# Fitting a helical minibinder to a bacterial START domain protein

The binder covers a largely hydrophobic surface on its target, a bacterial START domain-containing protein. Loops and a strand present aromatic rings and prolines, while neighboring helices add aliphatic and polar side chains.

Target sequence: MIRHVCLLVLVLFVSTGQTFAGEIGQGWKPAKHGDGIHVYTRPSADSPSDDFLGVTDVDAPAKVILEVFRDTPSFPQWFGFCWDILLISRTSENHEIVYFILATPWPVSDRDMIIDVVIDNRKEQGVTVISMNALKEEIVPEQKKYVRMTKLIGKAILTETGERSTHVTYEVNSDPAGYIPAAISNMLSKDQPYLTLKGLKEMVKNDKYYELAGIDR

Starting binder, 68 residues: MKTRRELFREFRDRLWDRFGEAAARGTSEEELYDLFYRAMELRREFLRSQNNDDFDDDMDALDDLFDR

Folding the sequences together gives this model.
Amino acid sequence: MIRHVCLLVLVLFVSTGQTFAGEIGQGWKPAKHGDGIHVYTRPSADSPSDDFLGVTDVDAPAKVILEVFRDTPSFPQWFGFCWDILLISRTSENHEIVYFILATPWPVSDRDMIIDVVIDNRKEQGVTVISMNALKEEIVPEQKKYVRMTKLIGKAILTETGERSTHVTYEVNSDPAGYIPAAISNMLSKDQPYLTLKGLKEMVKNDKYYELAGIDR
Amino acid sequence: MKTRRELFREFRDRLWDRFGEAAARGTSEEELYDLFYRAMELRREFLRSQNNDDFDDDMDALDDLFDR
């Protein structure tokens, strides 16, 4: 059911230029809002942690936003609770594997994960899909100080809404792999997407990303 | 003059020390989360600043979070 709904939503989302209006009514509950950012959560079928969905409009062209996502070393500056990230390999500008470290509050152990990043840029439809999925392959050996996450499906969808405006959705379904107290898990599920989208809005103000996108500020 | 990498390491090490001290005192889960959130925000500001001159102020702000 959910797999088929996700595929259908991608098609509808691309076709109409509309955001998750239909999915917001699919068990999503408001969890946090501010600064033009809306965060929704819902219970996960496969994990003790809630799924989350963040939604906002960004005053930047989608190509500029995409360059922020491509700037892998910058993630600790803006991506919610990112402690560190390392590029493992890049096979093209649209495909890389990264090693990601997620900071968590003590006494919860920090998590690490190996993420397969795939960019699907559908220029004719004004839509870019950034898929970020955890791999089970032990490309980086497990570290005693981290809990390895192998079940995470993340997706950011950039939809052009004007020459210099983009609708952004950011959805994650994950299993934190080890014990996390429910209160901490709930706060992380609200704050991670909120901070990520807020940070994105700050990063696009840097002229570097306009230069990389080949767009005059 | 210290490199930015050295400054990042100093900030990290201080954060872990202070967080460990708070945890050892039996700080509640909610309070530990609040400290974590605010410390991560401070770190993001430091990483975005690109300016080493702010480092001492950032370290003082970090200590202030935990000293209350």
């Amino acid at each position: 059911m959910i797999r088929h709904v996700c595929l259908l939503v991608l098609v509808l989302f691309v076709s109409t230029g509309q955001t998750f209006a239909g999915e917001i009514g699919q068990g999503w509950k408001p969890a946090k809002h501010g600064d033009g950012i809306h965060v929704y959560t819902r219970p996960s079928a496969d994990s003790p942690s809630d799924d989350f969905l963040g939604v906002t409009d960004v005053d930047a062209p989608a190509k500029v936003i995409l360059e922020v996502f491509r700037d892998t070393p910058s993630f600790p500056q803006w991506f919610g609770f990112c402690w560190d990230i390392l590029l493992i390999s890049r096979t093209s500008e649209n495909h890389e594997i990264v090693y990601f470290i997620l900071a968590t509050p003590w006494p919860v152990s920090d998590r690490d994960m190996i993420i397969d990043v795939v960019i699907d840029n559908r220029k004719e439809q004004g839509v870019t899909v950034i898929s970020m999925n955890a791999l089970k392959e032990e490309i980086v050996p497990e570290q005693k100080k981290y809990v390895r996450m192998t079940k995470l499906i993340g997706k950011a969808i950039l939809t052009e809404t004007g020459e210099r405006s983009t609708h952004v959705t950011y959805e994650v379904n994950s299993d934190p792999a080890g014990y996390i107290p429910a209160a901490i898990s709930n706060m992380l599920s609200k704050d991670q997407p909120y901070l990520t989208l807020k940070g994105l809005k700050e990063m696009v103000k840097n002229d570097k990303y306009y230069e990389l996108a080949g767009i005059d500020r | 003059m210290k490199t930015r990498r050295e400054l990042f390491r100093e900030f990290r090490d201080r954060l872990w020390d202070r967080f460990g001290e708070a945890a050892a005192r039996g700080t509640s889960e909610e309070e530990l989360y609040d400290l974590f959130y605010r410390a991560m925000e401070l770190r993001r500001e430091f990483l975005r600043s690109q300016n080493n001159d702010d480092f001492d102020d950032d370290m003082d702000a970090l200590d202030d979070l935990f000293d209350r």

The binder's first helix lies against target W83 and W106. Its second runs from target P105 and M187, across F81, to P76 and Q77. All structures and binding effects described here are computed predictions, not experimental measurements.

Each variant is made from the best design so far, the incumbent, and compared with it. Mutated positions always belong to the binder.

## The second helix and the surface around target F81

The first variant combines R to A at position 43 with R to S at position 48, and is expected to be a weaker binder. In the incumbent, binder R43 hydrogen-bonds to the backbone of target C82 and W83, and binder R48 to that of target Q77. The short replacements only graze W83 and Q77, and the binder shifts. Lost reach is a plausible cause, though the two mutations cannot be judged separately.

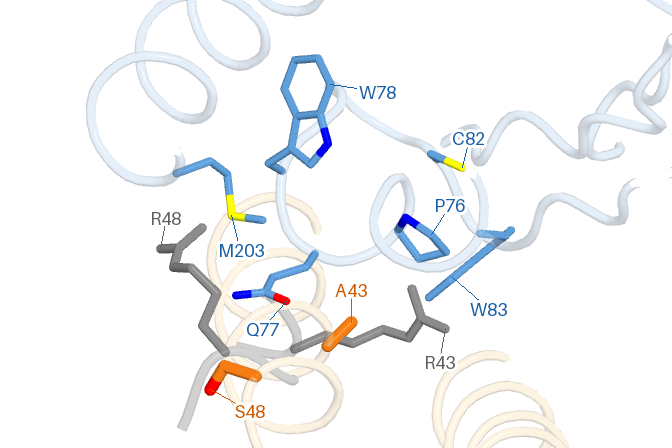
R to A at position 43 and R to S at position 48, with old side chains gray, new ones orange and target residues, including Q77, C82 and W83, blue. The close-ups each come from a single predicted structure, whose polar contacts are dashed; the text goes by what most predictions agree on, which may be fewer bonds.

With M to K at position 40, the design is predicted to bind far more weakly. The methionine sits mid-helix among target F81, W83 and A103. The lysine variant cannot be placed reliably on the target, probably because burying a charge among these nonpolar groups is costly.

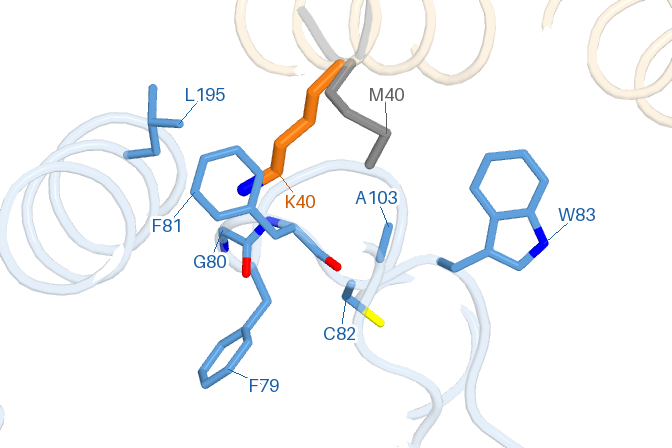
M to K at position 40, overlaid on the incumbent's pose, near target F81, W83 and A103.

M to Q at position 40 is also expected to give a much weaker binder, and no dependable pose emerges. Glutamine is neutral and close to methionine in size, which suggests that the patch around target F81 disfavors polar groups even without a charge.

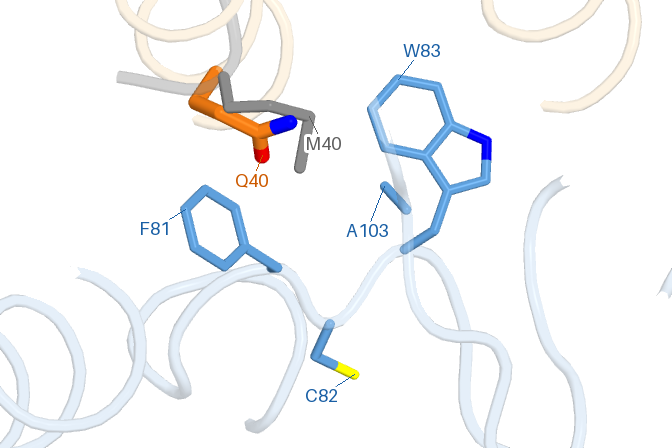
M to Q at position 40, beside target F81, C82, W83 and A103.

Pairing G to A at position 26 with M to K at position 40 makes predicted binding far weaker. Binder G26 lies in a loop with no lasting target contact, and the variant's placement is uncertain. The lysine alone already carries a large penalty, so little can be learned about the alanine.

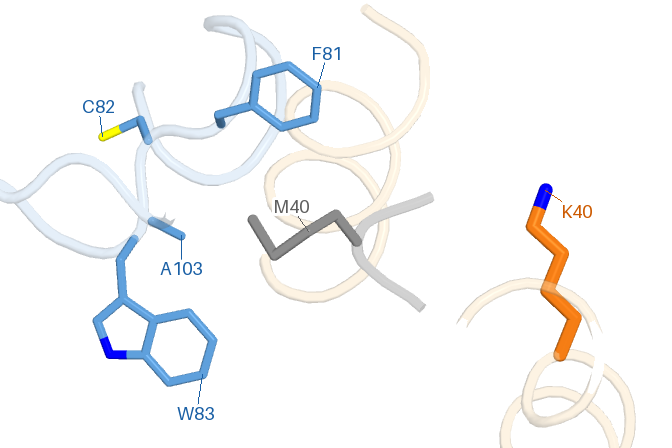
M to K at position 40 in the paired variant, laid onto the incumbent's pose beside target F81, W83 and A103.

A variant carrying Y to E at position 37 and R to N at position 48 is predicted to bind much more weakly. The original tyrosine rests against target D191 and L195, and the arginine holds target Q77. Glutamate may be repelled by D191, and asparagine may fall short of Q77, but without a trustworthy pose both ideas remain inferences.

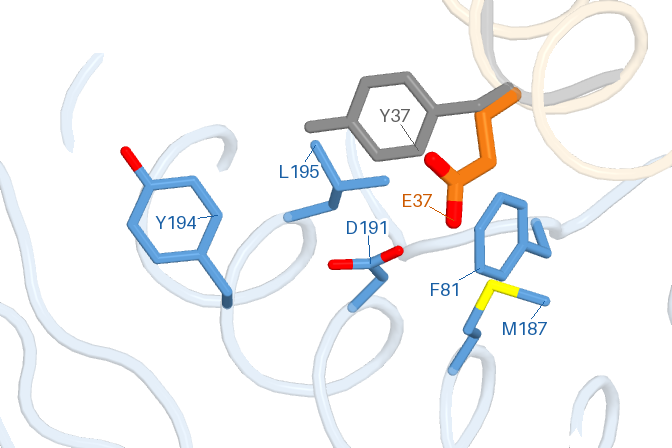
Y to E at position 37, overlaid on the incumbent's pose, with target F81, D191 and L195.

## The rim at target Q77 and L195

Q to Y at position 50 leaves predicted binding about the same. The glutamine, in a binder loop, only brushes target Q77, and the tyrosine finds no steady partner. A larger side chain seems to offer little here, and the starting design remains the incumbent.

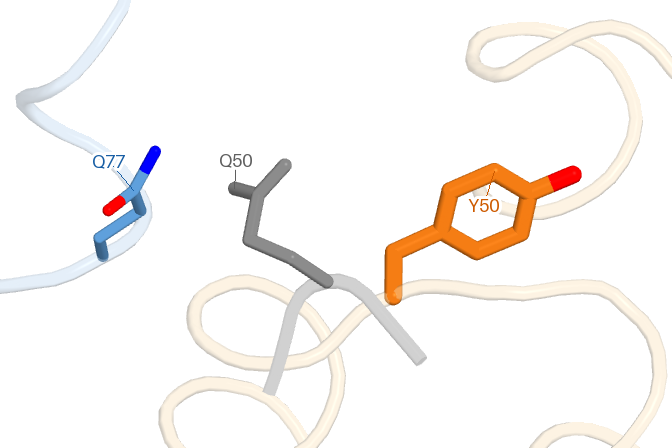
Q to Y at position 50, near target Q77.

Changing E to W at position 41 is expected to produce a weaker binder. The glutamate, on the second helix, lies just within reach of target L195, while the tryptophan variant has no reliable pose. A nearby leucine does not guarantee room for a bulky ring, and crowding is one possible explanation.

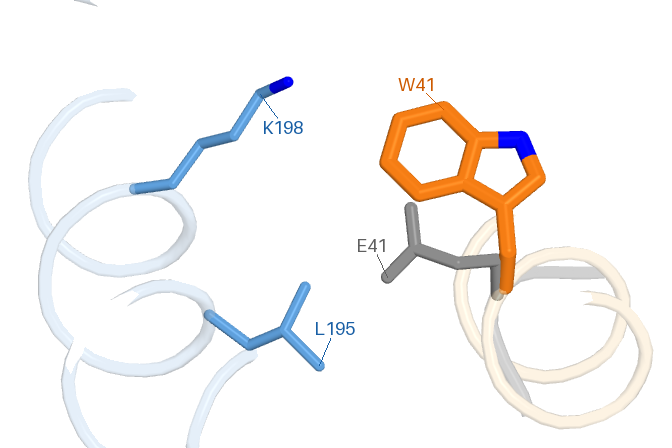
E to W at position 41, near target L195 and K198.

After L to A at position 47, the design is predicted to bind far more tightly. Both side chains, near the end of the second helix, touch target P76 and Q77, so the local contacts do not explain the gain. The binder does shift: its F11 meets target W83 and its R12 hydrogen-bonds to the backbone of target T104, while its E29 leaves target P181. The smaller residue may let the helices settle more favorably. This variant becomes the incumbent.

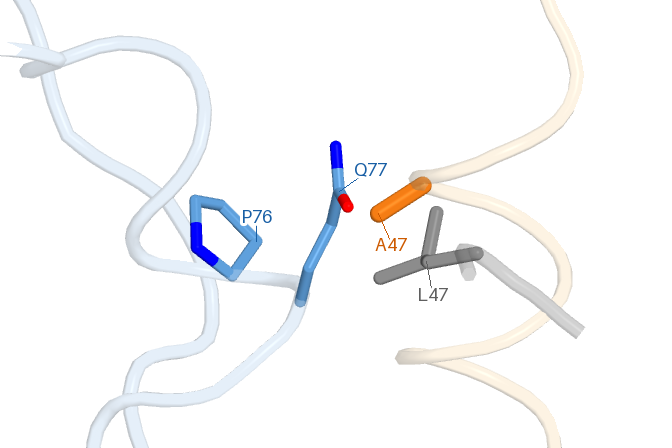
L to A at position 47, against target P76 and Q77.

## The first helix against target W83

Together, F to S at position 11 and L to P at position 15 are expected to make a much weaker binder. Both original residues lean on target W83, and the variant cannot be positioned with confidence. Serine removes a nonpolar ring and proline tends to break helices, so either could be responsible.

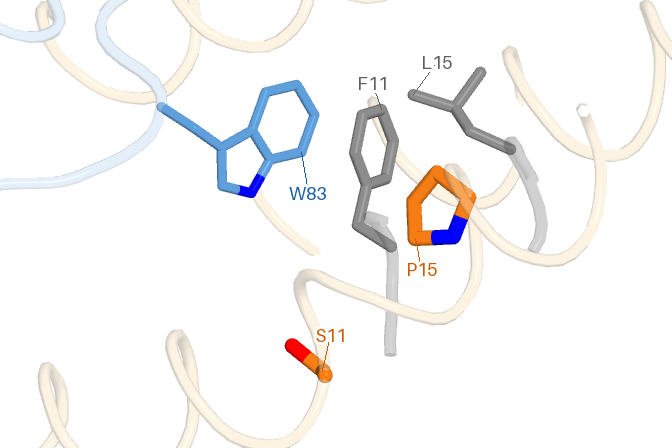
F to S at position 11 and L to P at position 15, beside target W83.

Predicted binding is also far weaker with R to W at position 12. The arginine lies against target W83, hydrogen-bonds to the backbone of target T104 and forms a salt bridge with target D110. No convincing pose is found with tryptophan, whose rigid, uncharged ring probably fits poorly in this partly polar spot.

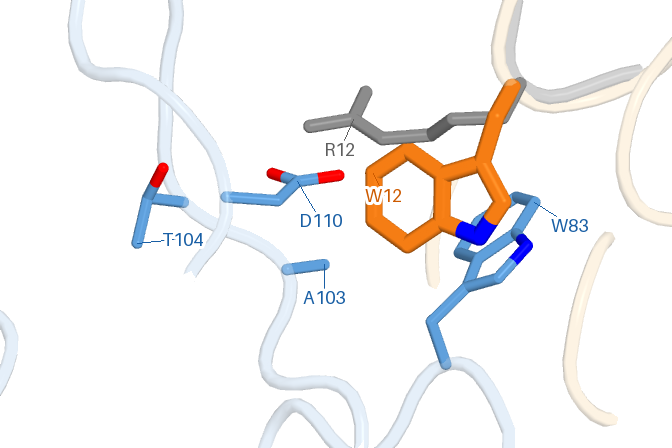
R to W at position 12, laid onto the incumbent's pose, with target W83, T104 and D110.

## Both helices across target F81, W83 and W106

The variant with F to M at position 19 and Y to M at position 37 is predicted to bind more tightly. On the first helix, binder M19 keeps the contact with target W106 and adds P105. On the second, binder M37 stays against target F81 and D191, gives up a hydrogen bond to D191, and trades target M187 for L195. Flexible nonpolar chains may follow these surfaces better than rings, although neither mutation can be credited alone. Both join A47 in the incumbent.

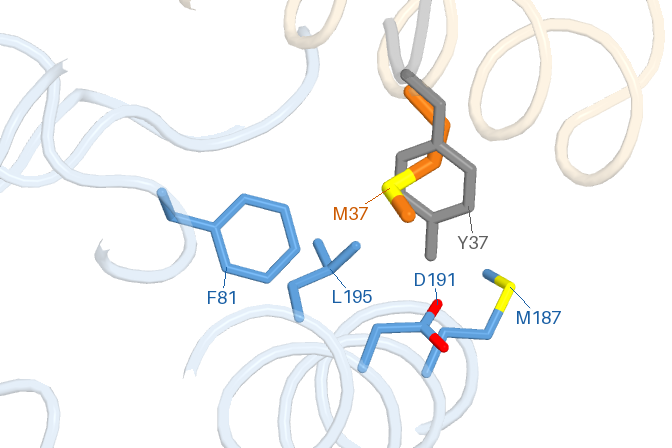
Y to M at position 37, among target F81, M187, D191 and L195.

M to Y at position 19, combined with R to N at position 43, is expected to yield a far weaker binder. The tyrosine still touches target P105 and W106 and adds a hydrogen bond to the W106 backbone. The asparagine touches target W83 but loses the bond to its backbone, and binder F11 also parts from W83. A looser fit there may outweigh the new bond, but each mutation's share is unknown.

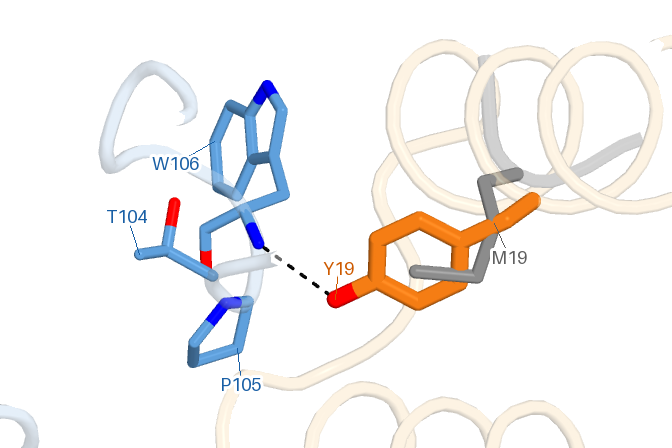
M to Y at position 19, with the old binder laid onto the new pose, near target T104, P105 and W106.

With F to I at position 36 and R to H at position 43, the design is predicted to bind much more weakly. Binder F36, on the second helix, spans target F81, A103, T104 and P105, whereas isoleucine reaches only P105. Histidine stays against target W83 without the backbone hydrogen bond. Losing the broad phenyl ring is a likely cost, though this pair does not isolate it.

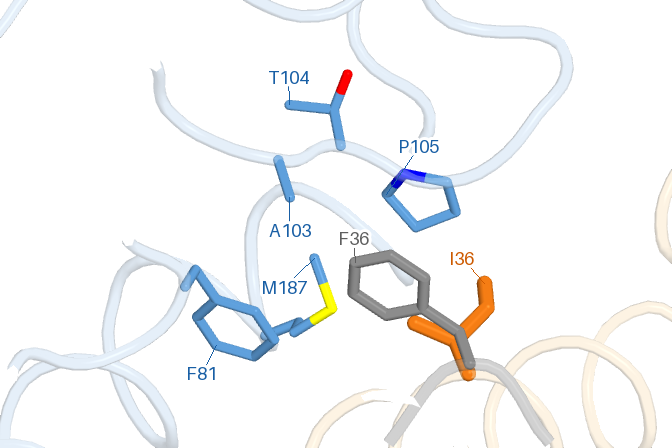
F to I at position 36, facing target F81, A103, T104 and P105.

R to F at position 43 gives what is expected to be a stronger binder. The phenylalanine cannot keep arginine's hydrogen bond to the backbone of target W83, but it nestles against both W83 and target P76. A nonpolar ring suits tryptophan and proline neighbors, and that packing appears to more than repay the lost bond. The incumbent now carries F43 alongside M19, M37 and A47.

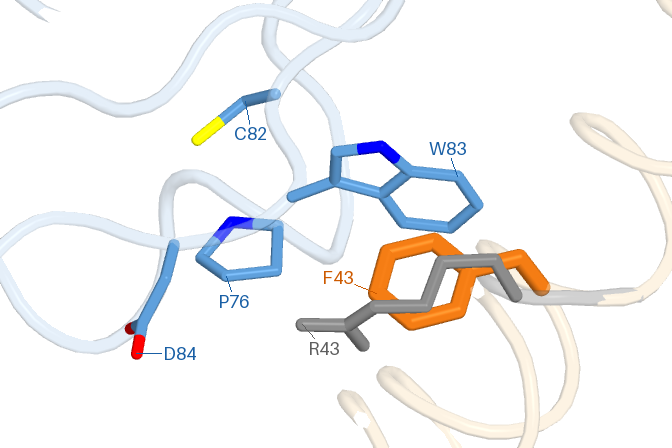
R to F at position 43, with target P76, C82, W83 and D84.

F to E at position 36 leads to far weaker predicted binding. Glutamate keeps the contact with target P105 and hydrogen-bonds to the backbone of target W106, but leaves target F81, A103 and T104. The new bond probably cannot make up for lost packing and a charge in nonpolar surroundings.

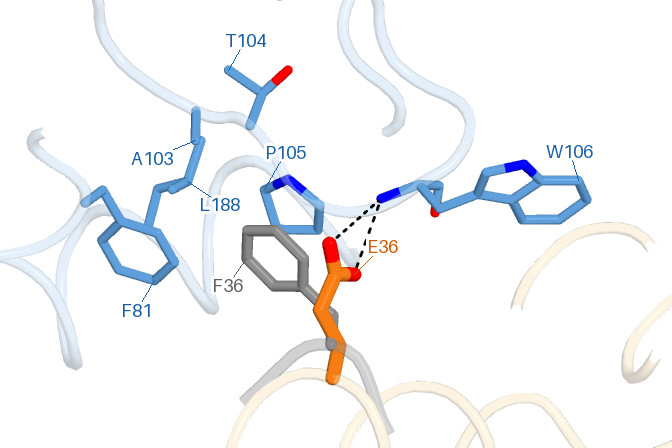
F to E at position 36, near target F81, A103, P105 and W106.

The variant with M to A at position 37 is predicted to bind more weakly. Methionine reaches target F81, D191 and L195, while alanine makes no sustained contact. Nearby, binder Y33 loses its hydrogen bonds to target D191 and the M187 backbone. Unlike position 47, this site seems to need a longer side chain.

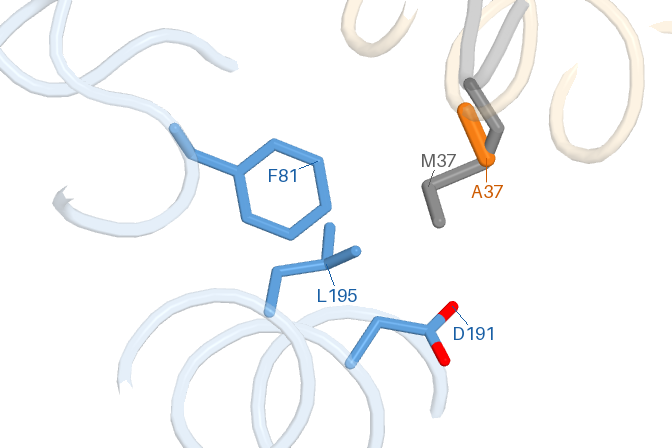
M to A at position 37, opposite target F81, D191 and L195.

F to W at position 11 is expected to make the binder neither stronger nor weaker. The tryptophan loses phenylalanine's contact with target W83, but binder F8 and R9 come to rest on that residue, which may compensate. The incumbent keeps F11.

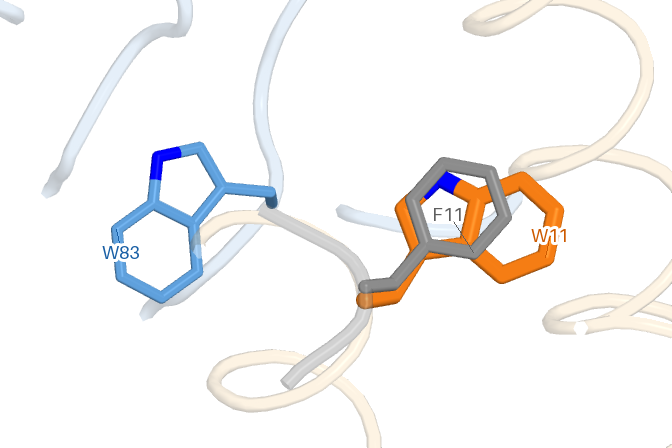
F to W at position 11, beside target W83.

## The interface as a whole

The best design overall carries F to M at position 19, Y to M at position 37, R to F at position 43 and L to A at position 47. It is predicted to bind far more tightly than the starting design.

Its sequence: MKTRRELFREFRDRLWDRMGEAAARGTSEEELYDLFMRAMELFREFARSQNNDDFDDDMDALDDLFDR

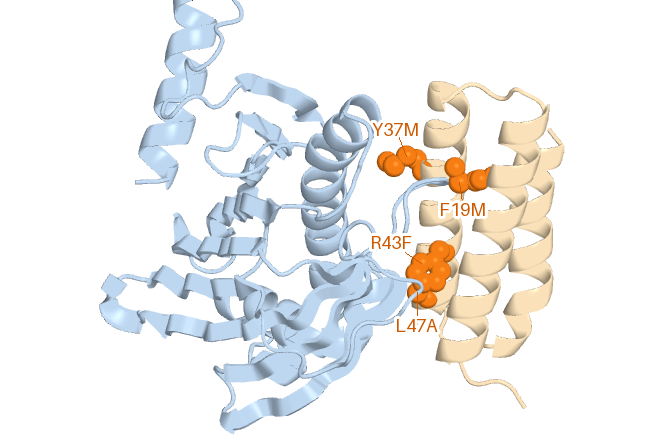
The whole final complex, with the target pale blue, the binder pale orange and side chains that differ from the start as orange spheres.

The predictions favor a nonpolar center on the binder's second helix: phenylalanine at position 36 and methionine at 40 over target F81 and A103, with a long, uncharged side chain at 37 reaching target L195. Toward target P76, they favor a phenyl ring at position 43 and a small residue at 47. On either side of this center, binder Y33 and R48 supply hydrogen bonds to target D191 and the Q77 backbone, though neither is tested alone.

On the first helix, the favored design keeps arginine at position 12 and leucine at 15 against target W83, and a nonpolar residue at 19 against target P105 and W106. The predictions argue against polar or charged residues at position 40, glutamate at 36, alanine at 37, tryptophan at 12 or 41 and, less certainly, proline within the helix. At the center of this surface, they favor well-fitted nonpolar packing over an extra hydrogen bond.